# Mutating a nanobody against Moraxella RelE

The target was the addiction module toxin RelE from Moraxella.

Target sequence: MTFIETSIFTKAIKELFDDDEYRKIQNELLNDPQKGDLIQGTGGLRKIRFGRNSGKSSGVRILYYYTDEFGRIYLFAVYPKSVKDNITNAEKAVFKTLITILKQELKNG

Starting nanobody, numbered sequentially along the chain: QLQLVESGGGLVQAGGSMRLSCAASRNIIRYDMGWHRQAPGKQRELVAKIGILITDYADSVKGRFTISRDNTKNTVYLQMNSLKVEDTAVYYCAAEDIFRGPIYWGQGTQVTVSS

Computed backbone of the complex, before any changes:
Amino acid sequence: MTFIETSIFTKAIKELFDDDEYRKIQNELLNDPQKGDLIQGTGGLRKIRFGRNSGKSSGVRILYYYTDEFGRIYLFAVYPKSVKDNITNAEKAVFKTLITILKQELKNG
Amino acid sequence: QLQLVESGGGLVQAGGSMRLSCAASRNIIRYDMGWHRQAPGKQRELVAKIGILITDYADSVKGRFTISRDNTKNTVYLQMNSLKVEDTAVYYCAAEDIFRGPIYWGQGTQVTVSS
């Protein structure tokens, strides 16, 4: 199983969590990669929530794509709920195109 | 190979406006697109970046510059308003694969702001 991070994800995860906290998040995704909710209209994007230690209302969202056939987890974004509640229909369409491209690249080699 | 071609640079009076365009040879959806600039004797600096979920600007240009993209035309724009002499630089279009990889650069377009 391989994690593949976008540059935006890598920057944001370092700002939100230390290395030990991020390792725990990675282990949860490895144990159950399908735990996140599928987002309609994206071709397979999932959203999963993780808590933070600082309070009851504190939490982050991770947007990712999991492919069992190739054993990969593509980590697209991480952000607190206060920054973004839901992705827009325009953003869903862009993710659909991106995930379609990724699926095609995996099949071709 | 992604190819980037900038256009729209030139000479403009301080307080004026100018729009830069960057045409890409392929679909740009999988790239974080950006504009960088390099003034004489200075290091190249990020001006603006646009990705799927974020838009980011250098502090020195916030409120004056707007980056946008048209995925159907594979084109990125930089609208520059309220131009200052210190905005004088060569402006480069950049594309970085969202999963990290080589950064593709255009040849650059000169912007000169005269007082």
């Amino acid at each position: 199983m391989t994690f593949i991070e976008t540059s935006i994800f890598t920057k944001a995860i370092k700002e939100l969590f230390d290395d030990d906290e991020y390792r725990k998040i990675q282990n949860e995704l490895l144990n159950d990669p399908q735990k996140g909710d599928l987002i309609q209209g994206t071709g397979g994007l999932r959203k999963i929530r993780f808590g933070r230690n600082s309070g009851k209302s504190s939490g982050v969202r991770i947007l990712y794509y999991y492919t069992d056939e190739f054993g990969r987890i593509y980590l697209f974004a991480v952000y607190p709920k206060s920054v973004k509640d839901n992705i827009t229909n325009a953003e869903k369409a862009v993710f659909k195109t991106l995930i379609t491209i990724l699926k095609q690249e995996l099949k071709n080699g | 190979q992604l190819q980037l071609v900038e256009s729209g640079g030139g000479l403009v009076q301080a307080g004026g406006s100018m729009r830069l365009s960057c045409a890409a040879s392929r679909n740009i959806i999988r790239y974080d697109m950006g504009w960088h600039r390099q003034a004489p004797g200075k290091q190249r600096e990020l001006v603006a970046k646009i990705g799927i979920l974020i838009t980011d600007y250098a502090d020195s240009v916030k409120g004056r510059f707007t980056i946008s993209r048209d995925n159907t035309k594979n084109t990125v724009y930089l609208q520059m308003n309220s131009l200052k002499v210190e905005d004088t630089a060569v402006y480069y279009c950049a594309a970085e694969d969202i999963f990290r990889g080589p950064i593709y650069w255009g040849q650059g377009t000169q912007v000169t702001v005269s007082s």

All structures and binding effects here came from computation, not from measurement.

## Candidate 1

The double mutation p.Ile29Val/p.Leu53Asp ranked worse than the starting nanobody, which remained the running best. In CDR2, Leu53 had rested against RelE's Glu91 and Phe95. Aspartate formed a salt bridge with target Lys84, but gave up that packing and put a negative charge near Glu91, probably a poor trade. In CDR1, Val29 kept target Thr97 and exchanged Val94 for Leu98.

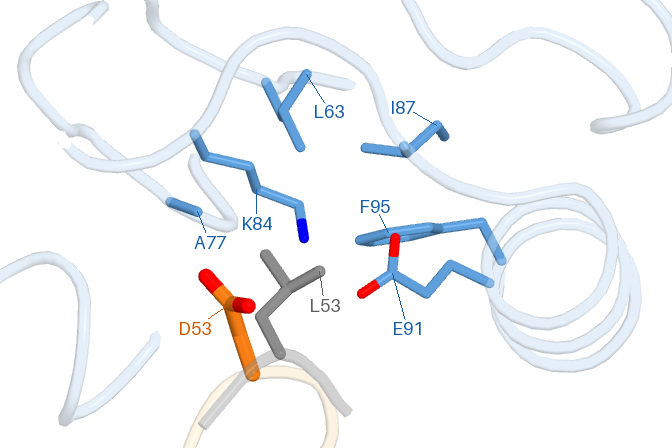
The p.Leu53Asp site, with the old side chain gray, the new one orange and target residues, including Lys84, Glu91 and Phe95, blue. Only one of the repeated predictions is pictured each time, with dashes for its possible hydrogen bonds; some don't hold up in repeat predictions, and the text doesn't count them.

## Candidate 2

With p.Ile29Leu/p.Ile52Val, the modelled interaction got weaker. Leu29 still touched RelE's helical Val94 and Thr97, and Val52 in CDR2 still touched Val94 and Phe95. Binder Ile98 even gained target Phe76, so the contacts did not explain the decline.

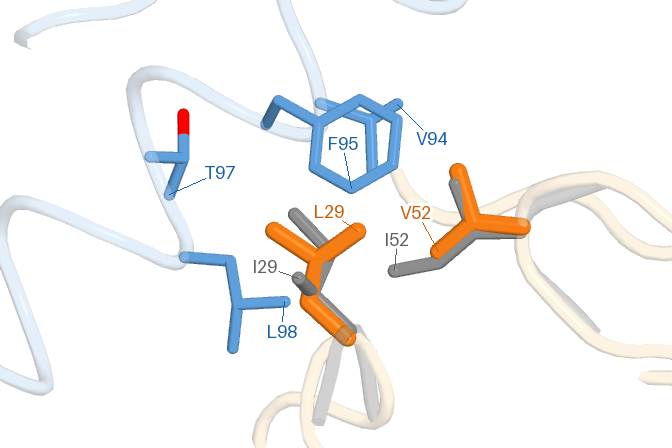
Mutations p.Ile29Leu/p.Ile52Val beside target Val94, Phe95 and Thr97.

## Candidate 3

The CDR3 pair p.Glu96Asn/p.Arg100Lys was predicted to be advantageous and became the running best. Lys100 preserved arginine's salt bridge to target Glu5 and hydrogen bond to Thr10, and added packing against Ser7 and Thr10. Asn96 lost glutamate's hydrogen bond to target Ser7. Lysine may have fitted this polar patch more snugly, though neither mutation was tested alone.

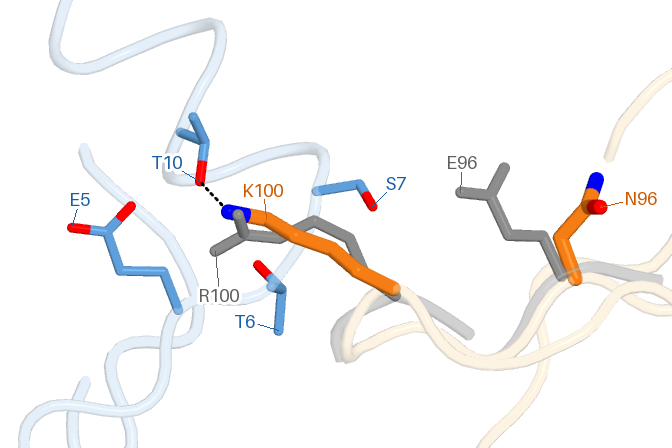
Mutations p.Glu96Asn/p.Arg100Lys with target Glu5, Ser7 and Thr10.

## Candidate 4

Combining p.Arg30His/p.Ile98Asn was predicted to be severely damaging. In the running best, Arg30 of CDR1 formed a salt bridge with target Glu105, while Ile98 of CDR3 lay against target Thr6 and Leu98 and shared a backbone hydrogen bond with Ser7. The mutant could not be placed reliably on RelE, so its contacts were unknown. Losing a charge and a hydrophobic side chain together may have been too much.

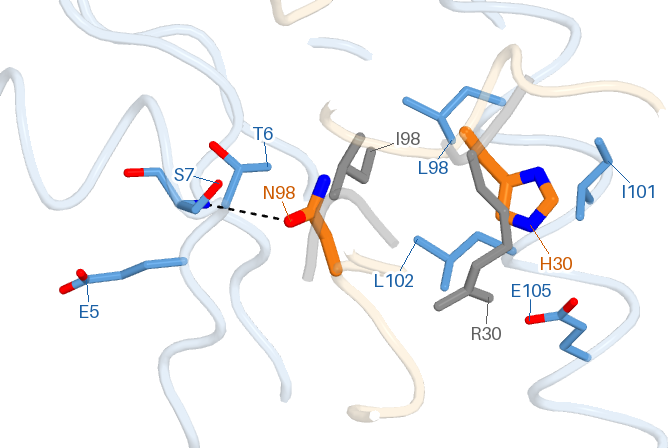
Mutations p.Arg30His/p.Ile98Asn with target Thr6, Leu98 and Glu105.

## Candidate 5

The triple mutant p.Ile29Tyr/p.Ile98Asn/p.Lys100Tyr ranked far worse than candidate 3. It put a bulky ring where Ile29 had met target Val94, Thr97 and Leu98, and removed the charge that paired with target Glu5. Again, no trustworthy arrangement of the complex emerged. Asn98 was a suspect shared with candidate 4, but was never isolated.

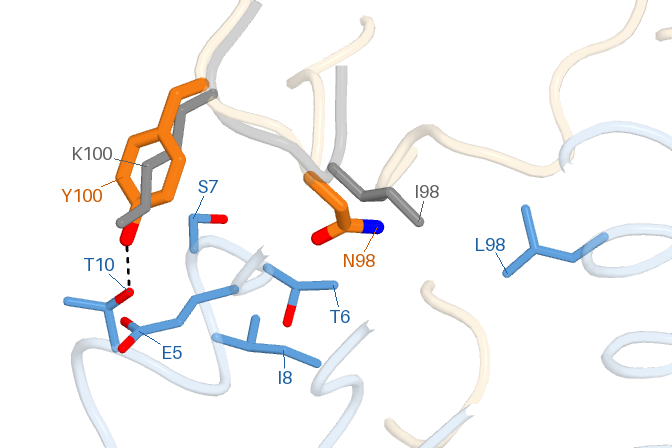
Mutations p.Ile98Asn/p.Lys100Tyr with target Glu5, Thr6, Thr10 and Leu98.

## Candidate 6

A nanobody carrying p.Asp32Leu/p.Ile98Thr/p.Phe99Trp was expected to be a much weaker binder. Thr98 kept the backbone bond to RelE's Ser7 but lost RelE's Leu98. Trp99 retained most of phenylalanine's partners, including target Ile4, Tyr74 and Phe76, but lost Leu102. Binder Lys100 also shed its salt bridge and hydrogen bond, suggesting a less well seated CDR3. In CDR1, residue 32 only grazed target Ile8, before and after.

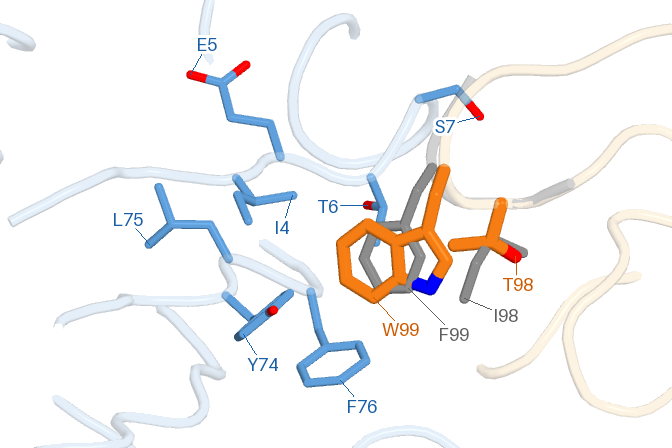
Mutations p.Ile98Thr/p.Phe99Trp among target Ile4, Thr6, Tyr74 and Phe76.

## Candidate 7

Next, p.Ile52Val/p.Lys100Arg ranked worse than the running best. Val52 met the same target residues as isoleucine, Val94 and Phe95, while Arg100 held none of lysine's contacts with target Glu5, Ser7 and Thr10. That loss offered one explanation, although both candidates with Val52 had now declined, so its smaller size may also have mattered.

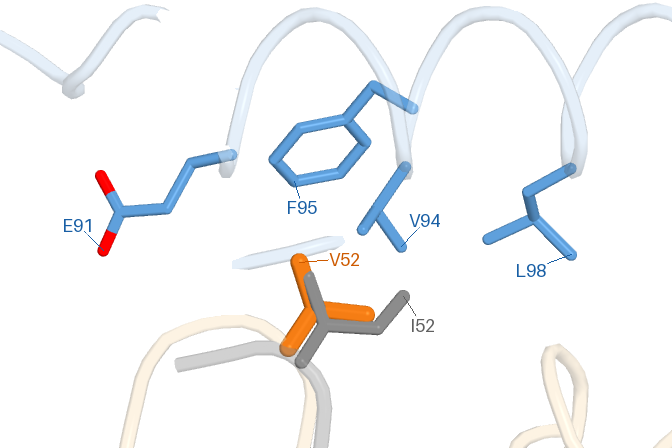
Mutation p.Ile52Val near target Val94 and Phe95.

## Candidate 8

Introducing p.Ile29Leu/p.Phe99Leu was predicted to destabilize the complex greatly. Phe99 had spread across RelE's Ile4, Glu5, Thr6, Tyr74, Phe76 and Leu102, whereas leucine reached only Ile4 and Tyr74. Leu29 kept target Thr97 but lost Val94 and Leu98. Both sites probably buried less hydrophobic surface, even though binder Ile52 picked up target Leu98.

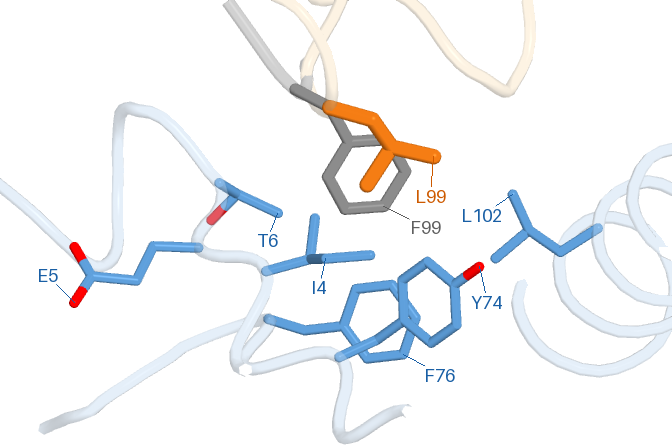
Mutation p.Phe99Leu among target Ile4, Tyr74, Phe76 and Leu102.

## Candidate 9

After the CDR1 mutations p.Ile29Phe/p.Arg30Ser, the modelled interaction became far weaker. Phe29 met target Thr97 and Ile101, leaving Val94 and Leu98 behind. Short, neutral Ser30 could not replace the salt bridge to target Glu105 and merely brushed Leu98. Either change could have loosened the loop's hold on this helix.

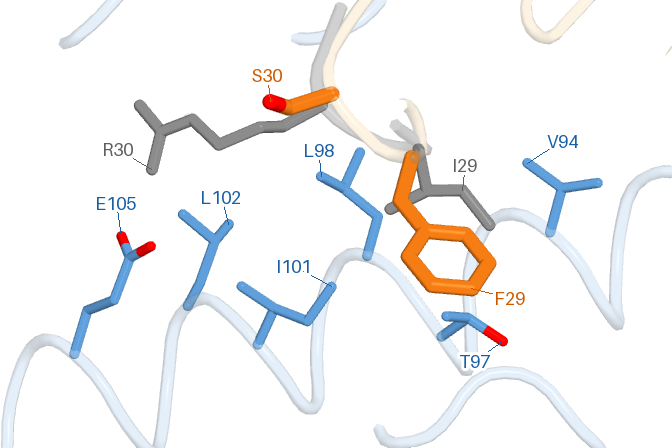
Mutations p.Ile29Phe/p.Arg30Ser along target Val94, Thr97, Ile101 and Glu105.

## Candidate 10

The pair p.Ile98Met/p.Phe99Ile was predicted to stabilize the complex and was carried forward. The nanobody settled into a different position. Ile99 left the strand residues that phenylalanine had covered and lay along RelE's helix at Leu98, Ile101, Leu102 and Glu105, a largely aliphatic surface suited to isoleucine. Met98 kept target Thr6 and Leu98 without the backbone bond to Ser7.

Binder Asp32 now hydrogen-bonded to target Ser7 and the backbone of Ile8, and binder Lys100 switched its salt bridge from Glu5 to Glu105. The gain may have come from this whole rearrangement.

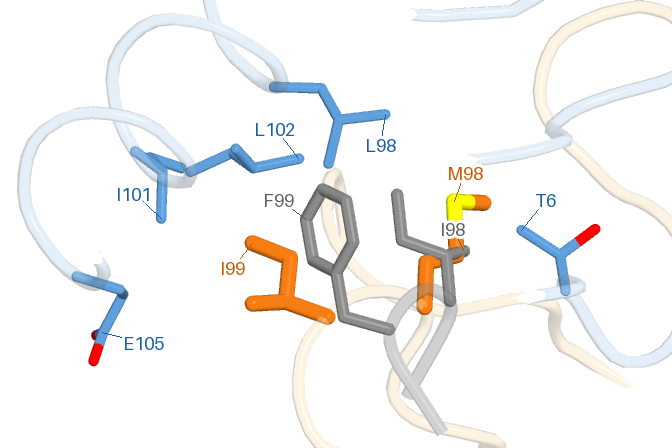
Mutations p.Ile98Met/p.Phe99Ile near target Thr6, Leu98, Ile101 and Leu102, with the old binder overlaid on the new pose.

## Candidate 11

Against this new running best, p.Ile29Val/p.Lys100Tyr ranked far worse. The smaller Val29 lost target Val94, and uncharged Tyr100 hardly reached target Glu105, lysine's salt-bridge partner. Binder Asp32 also lost its bonds to the target backbone. These losses apparently outweighed a new contact between binder Ile99 and target Tyr74.

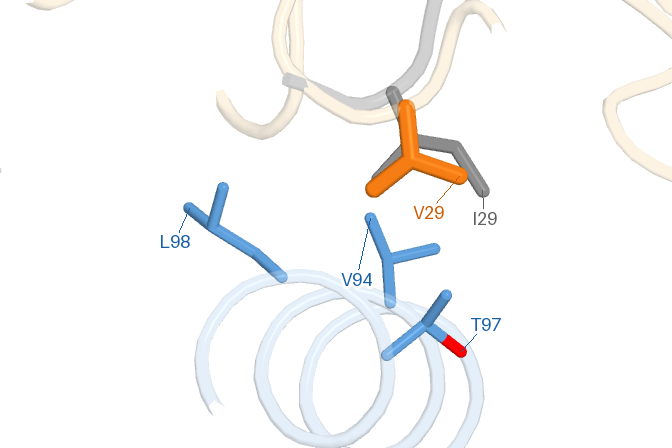
Mutation p.Ile29Val beside target Val94, Thr97 and Leu98.

## Candidate 12

Restoring three starting residues with p.Met98Ile/p.Ile99Phe/p.Lys100Arg was predicted to be damaging. The nanobody moved, Phe99 returned to RelE's Ile4, Tyr74 and Phe76, and Ile98 regained its backbone bond with Ser7. However, Arg100 found no lasting partner and binder Asp32 lost its hydrogen bonds to the target, which suggested that the newer arrangement offered more.

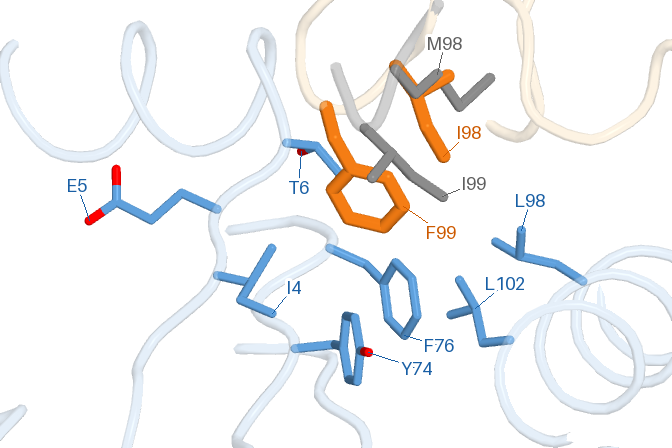
Mutations p.Met98Ile/p.Ile99Phe near target Ile4, Tyr74 and Phe76, with the old binder superposed on the new pose.

## Candidate 13

The mutations p.Arg30Leu/p.Ile54Asn were expected to give a far weaker binder. Leu30 nestled against target Leu98, Ile101 and Leu102 but gave up the Glu105 salt bridge. In CDR2, polar Asn54 kept target Ile8 and lost Tyr79, while binder Leu46 and Lys49 lost target Lys11 and Ser7, respectively. Extra hydrophobic contact on the helix seemingly could not compensate.

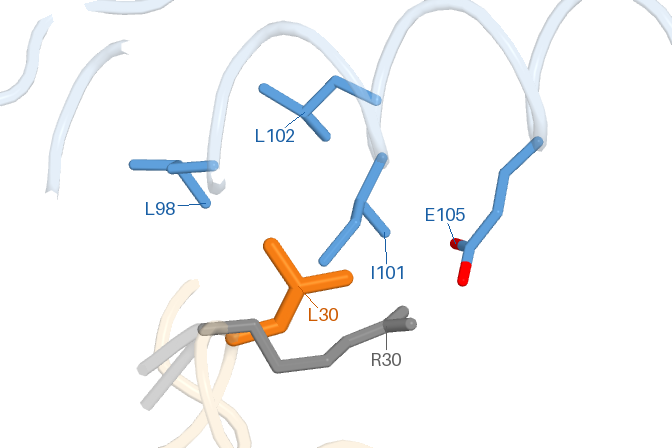
Mutation p.Arg30Leu with target Leu98, Ile101, Leu102 and Glu105.

## Candidate 14

With p.Met98Ile/p.Ile99Leu, the design ranked worse than candidate 10. The binder shifted, and Leu99 left RelE's helix for Thr6 and Tyr74. Ile98 recovered the backbone bond to target Ser7, Lys100 returned to target Glu5, and Asp32 lost its hydrogen bonds to RelE. Together with candidate 12, this hinted that isoleucine at binder position 98 favored the earlier arrangement.

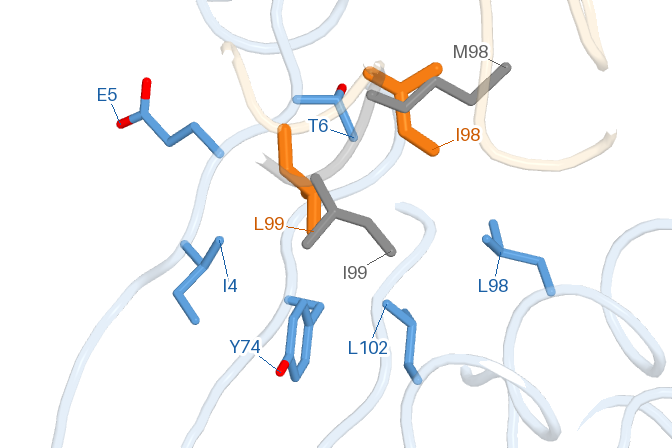
Mutations p.Met98Ile/p.Ile99Leu near target Thr6, Tyr74 and Leu98, with the old binder aligned to the new pose.

## Candidate 15

The combination p.Ile54Phe/p.Asn96Glu/p.Pro102Asp strengthened the modelled interaction and became the running best. Phe54 left target Ile8, kept Tyr79 and reached Val83 and Lys84, a plausible benefit of a broad aromatic ring. Neighboring Leu53 gained target Ile87. Glu96 hydrogen-bonded to target Ser7, while binder Asp32 lost its bonds there and at Ile8. Position 102 in CDR3 made no persistent contact as either residue. The credit could not be divided among the three mutations.

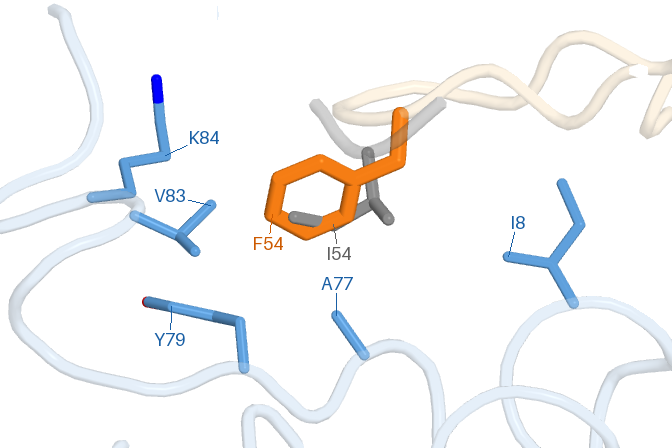
Mutation p.Ile54Phe among target Ile8, Tyr79, Val83 and Lys84.

## Candidate 16

Adding p.Arg30Phe/p.Leu53Asn was predicted to be strongly destabilizing. Phe30 lay against target Leu98 and Ile101 but could not pair with Glu105. Asn53 lost target Ile87 and placed a polar amide beside Phe95. The nanobody also moved, gaining some contacts but pulling its Lys49 away from target Ser7 and Ile8. The missing charge and the more polar CDR2 were both plausible causes.

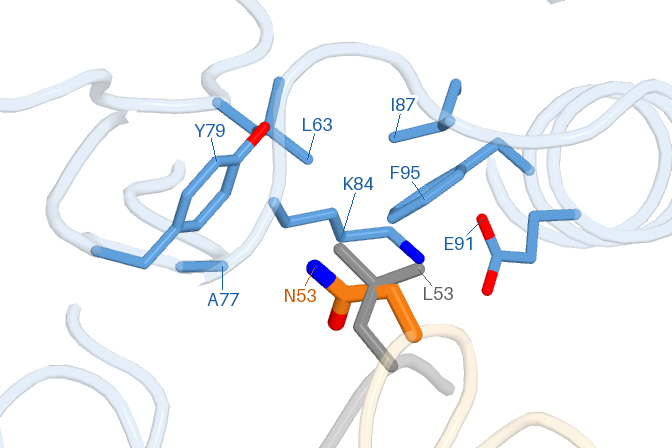
Mutation p.Leu53Asn near target Ile87, Glu91 and Phe95.

## Candidate 17

In CDR3, p.Ile99Phe/p.Lys100Arg was predicted to be tolerated, ranking about level with the running best, and was not kept. With Met98 beside it, Phe99 stayed on target Leu98, Ile101 and Leu102 while adding Tyr74 and Phe76. Arg100 only skimmed target Glu105. Broader packing may have offset the lost salt bridge.

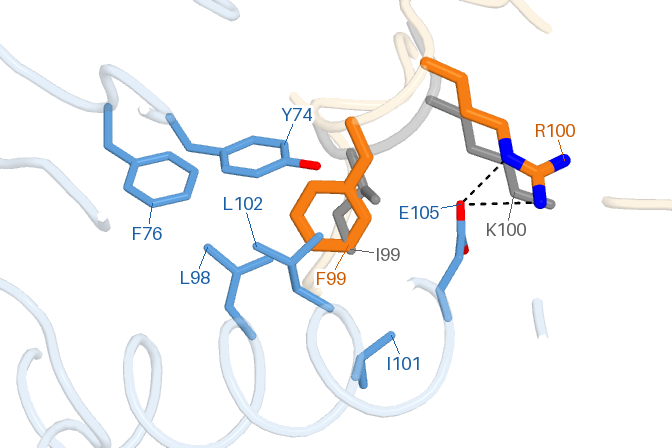
Mutations p.Ile99Phe/p.Lys100Arg with target Tyr74, Phe76, Leu102 and Glu105.

## Candidate 18

The pair p.Ile99Phe/p.Ile103Val ranked about the same as candidate 15, which stayed the running best. Phe99 again held the helix and added target Tyr74, and binder Glu96 gained a bond to the backbone of target Ser7. Residue 103 in CDR3 had no regular partner either way. In this setting, isoleucine and phenylalanine seemed about equally suitable at position 99.

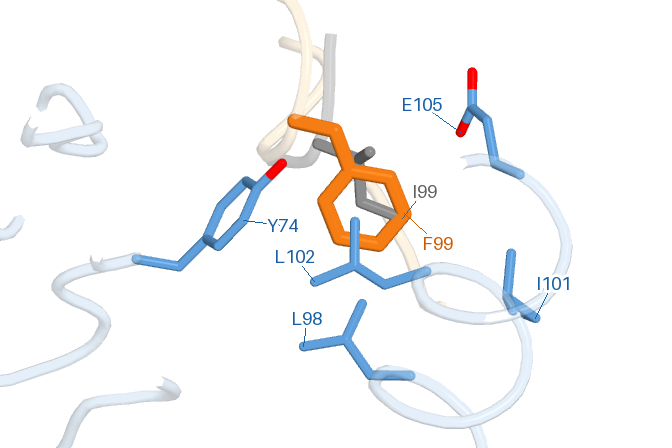
Mutation p.Ile99Phe beside target Tyr74, Leu98, Ile101 and Leu102.

## Candidate 19

Together, p.Asp32Ile/p.Leu53Arg/p.Asp56Trp were predicted to be highly damaging. Arg53 hydrogen-bonded to the backbone of target Asn86 but lost Ile87 and Phe95. In CDR2, Trp56 still touched target Lys11, without aspartate's salt bridge. Ile32 added target Thr6, while binder Phe54 traded Val83 and Lys84 for Ala77. Disrupted packing and charge pairing across CDR2 probably outweighed the gains.

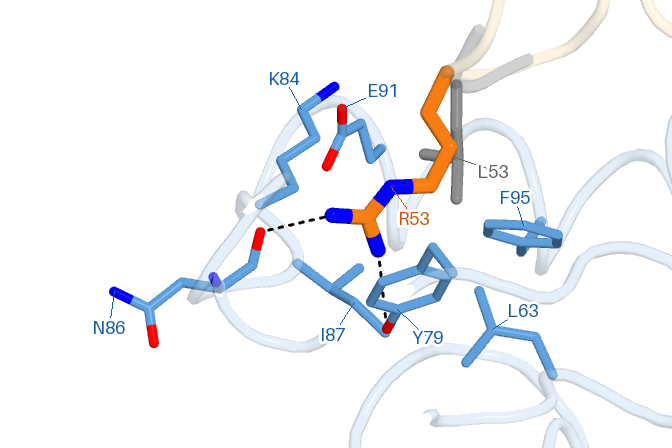
Mutation p.Leu53Arg among target Asn86, Ile87, Glu91 and Phe95.

## The best design and what RelE wants

Candidate 15 was the best overall and ranked far better than the start, with a confidently predicted interface. It carried p.Ile54Phe/p.Ile98Met/p.Phe99Ile/p.Arg100Lys/p.Pro102Asp, position 96 having returned to glutamate.

Final sequence: QLQLVESGGGLVQAGGSMRLSCAASRNIIRYDMGWHRQAPGKQRELVAKIGILFTDYADSVKGRFTISRDNTKNTVYLQMNSLKVEDTAVYYCAAEDMIKGDIYWGQGTQVTVSS

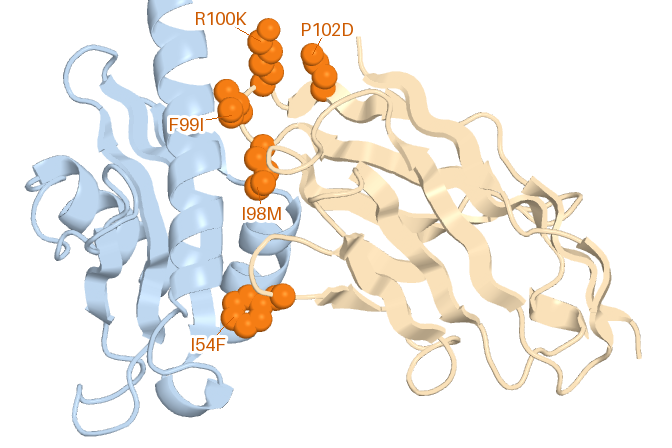
The final complex, with RelE pale blue, the nanobody pale orange and side chains that differ from the start as orange spheres.

Because mutations always came in groups, preferences at single positions remained inferences. The predictions favored hydrophobic cover for RelE's helical face from Val94 to Leu102, supplied by binder Ile29, Ile52, Met98 and either isoleucine or phenylalanine at 99. They also favored a nonpolar CDR2 tip, with Leu53 against target Ile87 and Phe95, and Phe54 against target Tyr79, Val83 and Lys84.

Around that core, the preferred chemistry was complementary charge and hydrogen bonding: binder Arg30 and Lys100 for target Glu105, binder Asp56 for target Lys11, and binder Lys49 and Glu96 for target Ser7.

The predictions disfavored every candidate that replaced binder Ile29 or Arg30, shortened Ile52, put a polar or charged residue at 53, 54 or 98, or placed tyrosine at 100. In particular, designs that traded the salt bridge from Arg30 to target Glu105 for hydrophobic packing ranked far worse.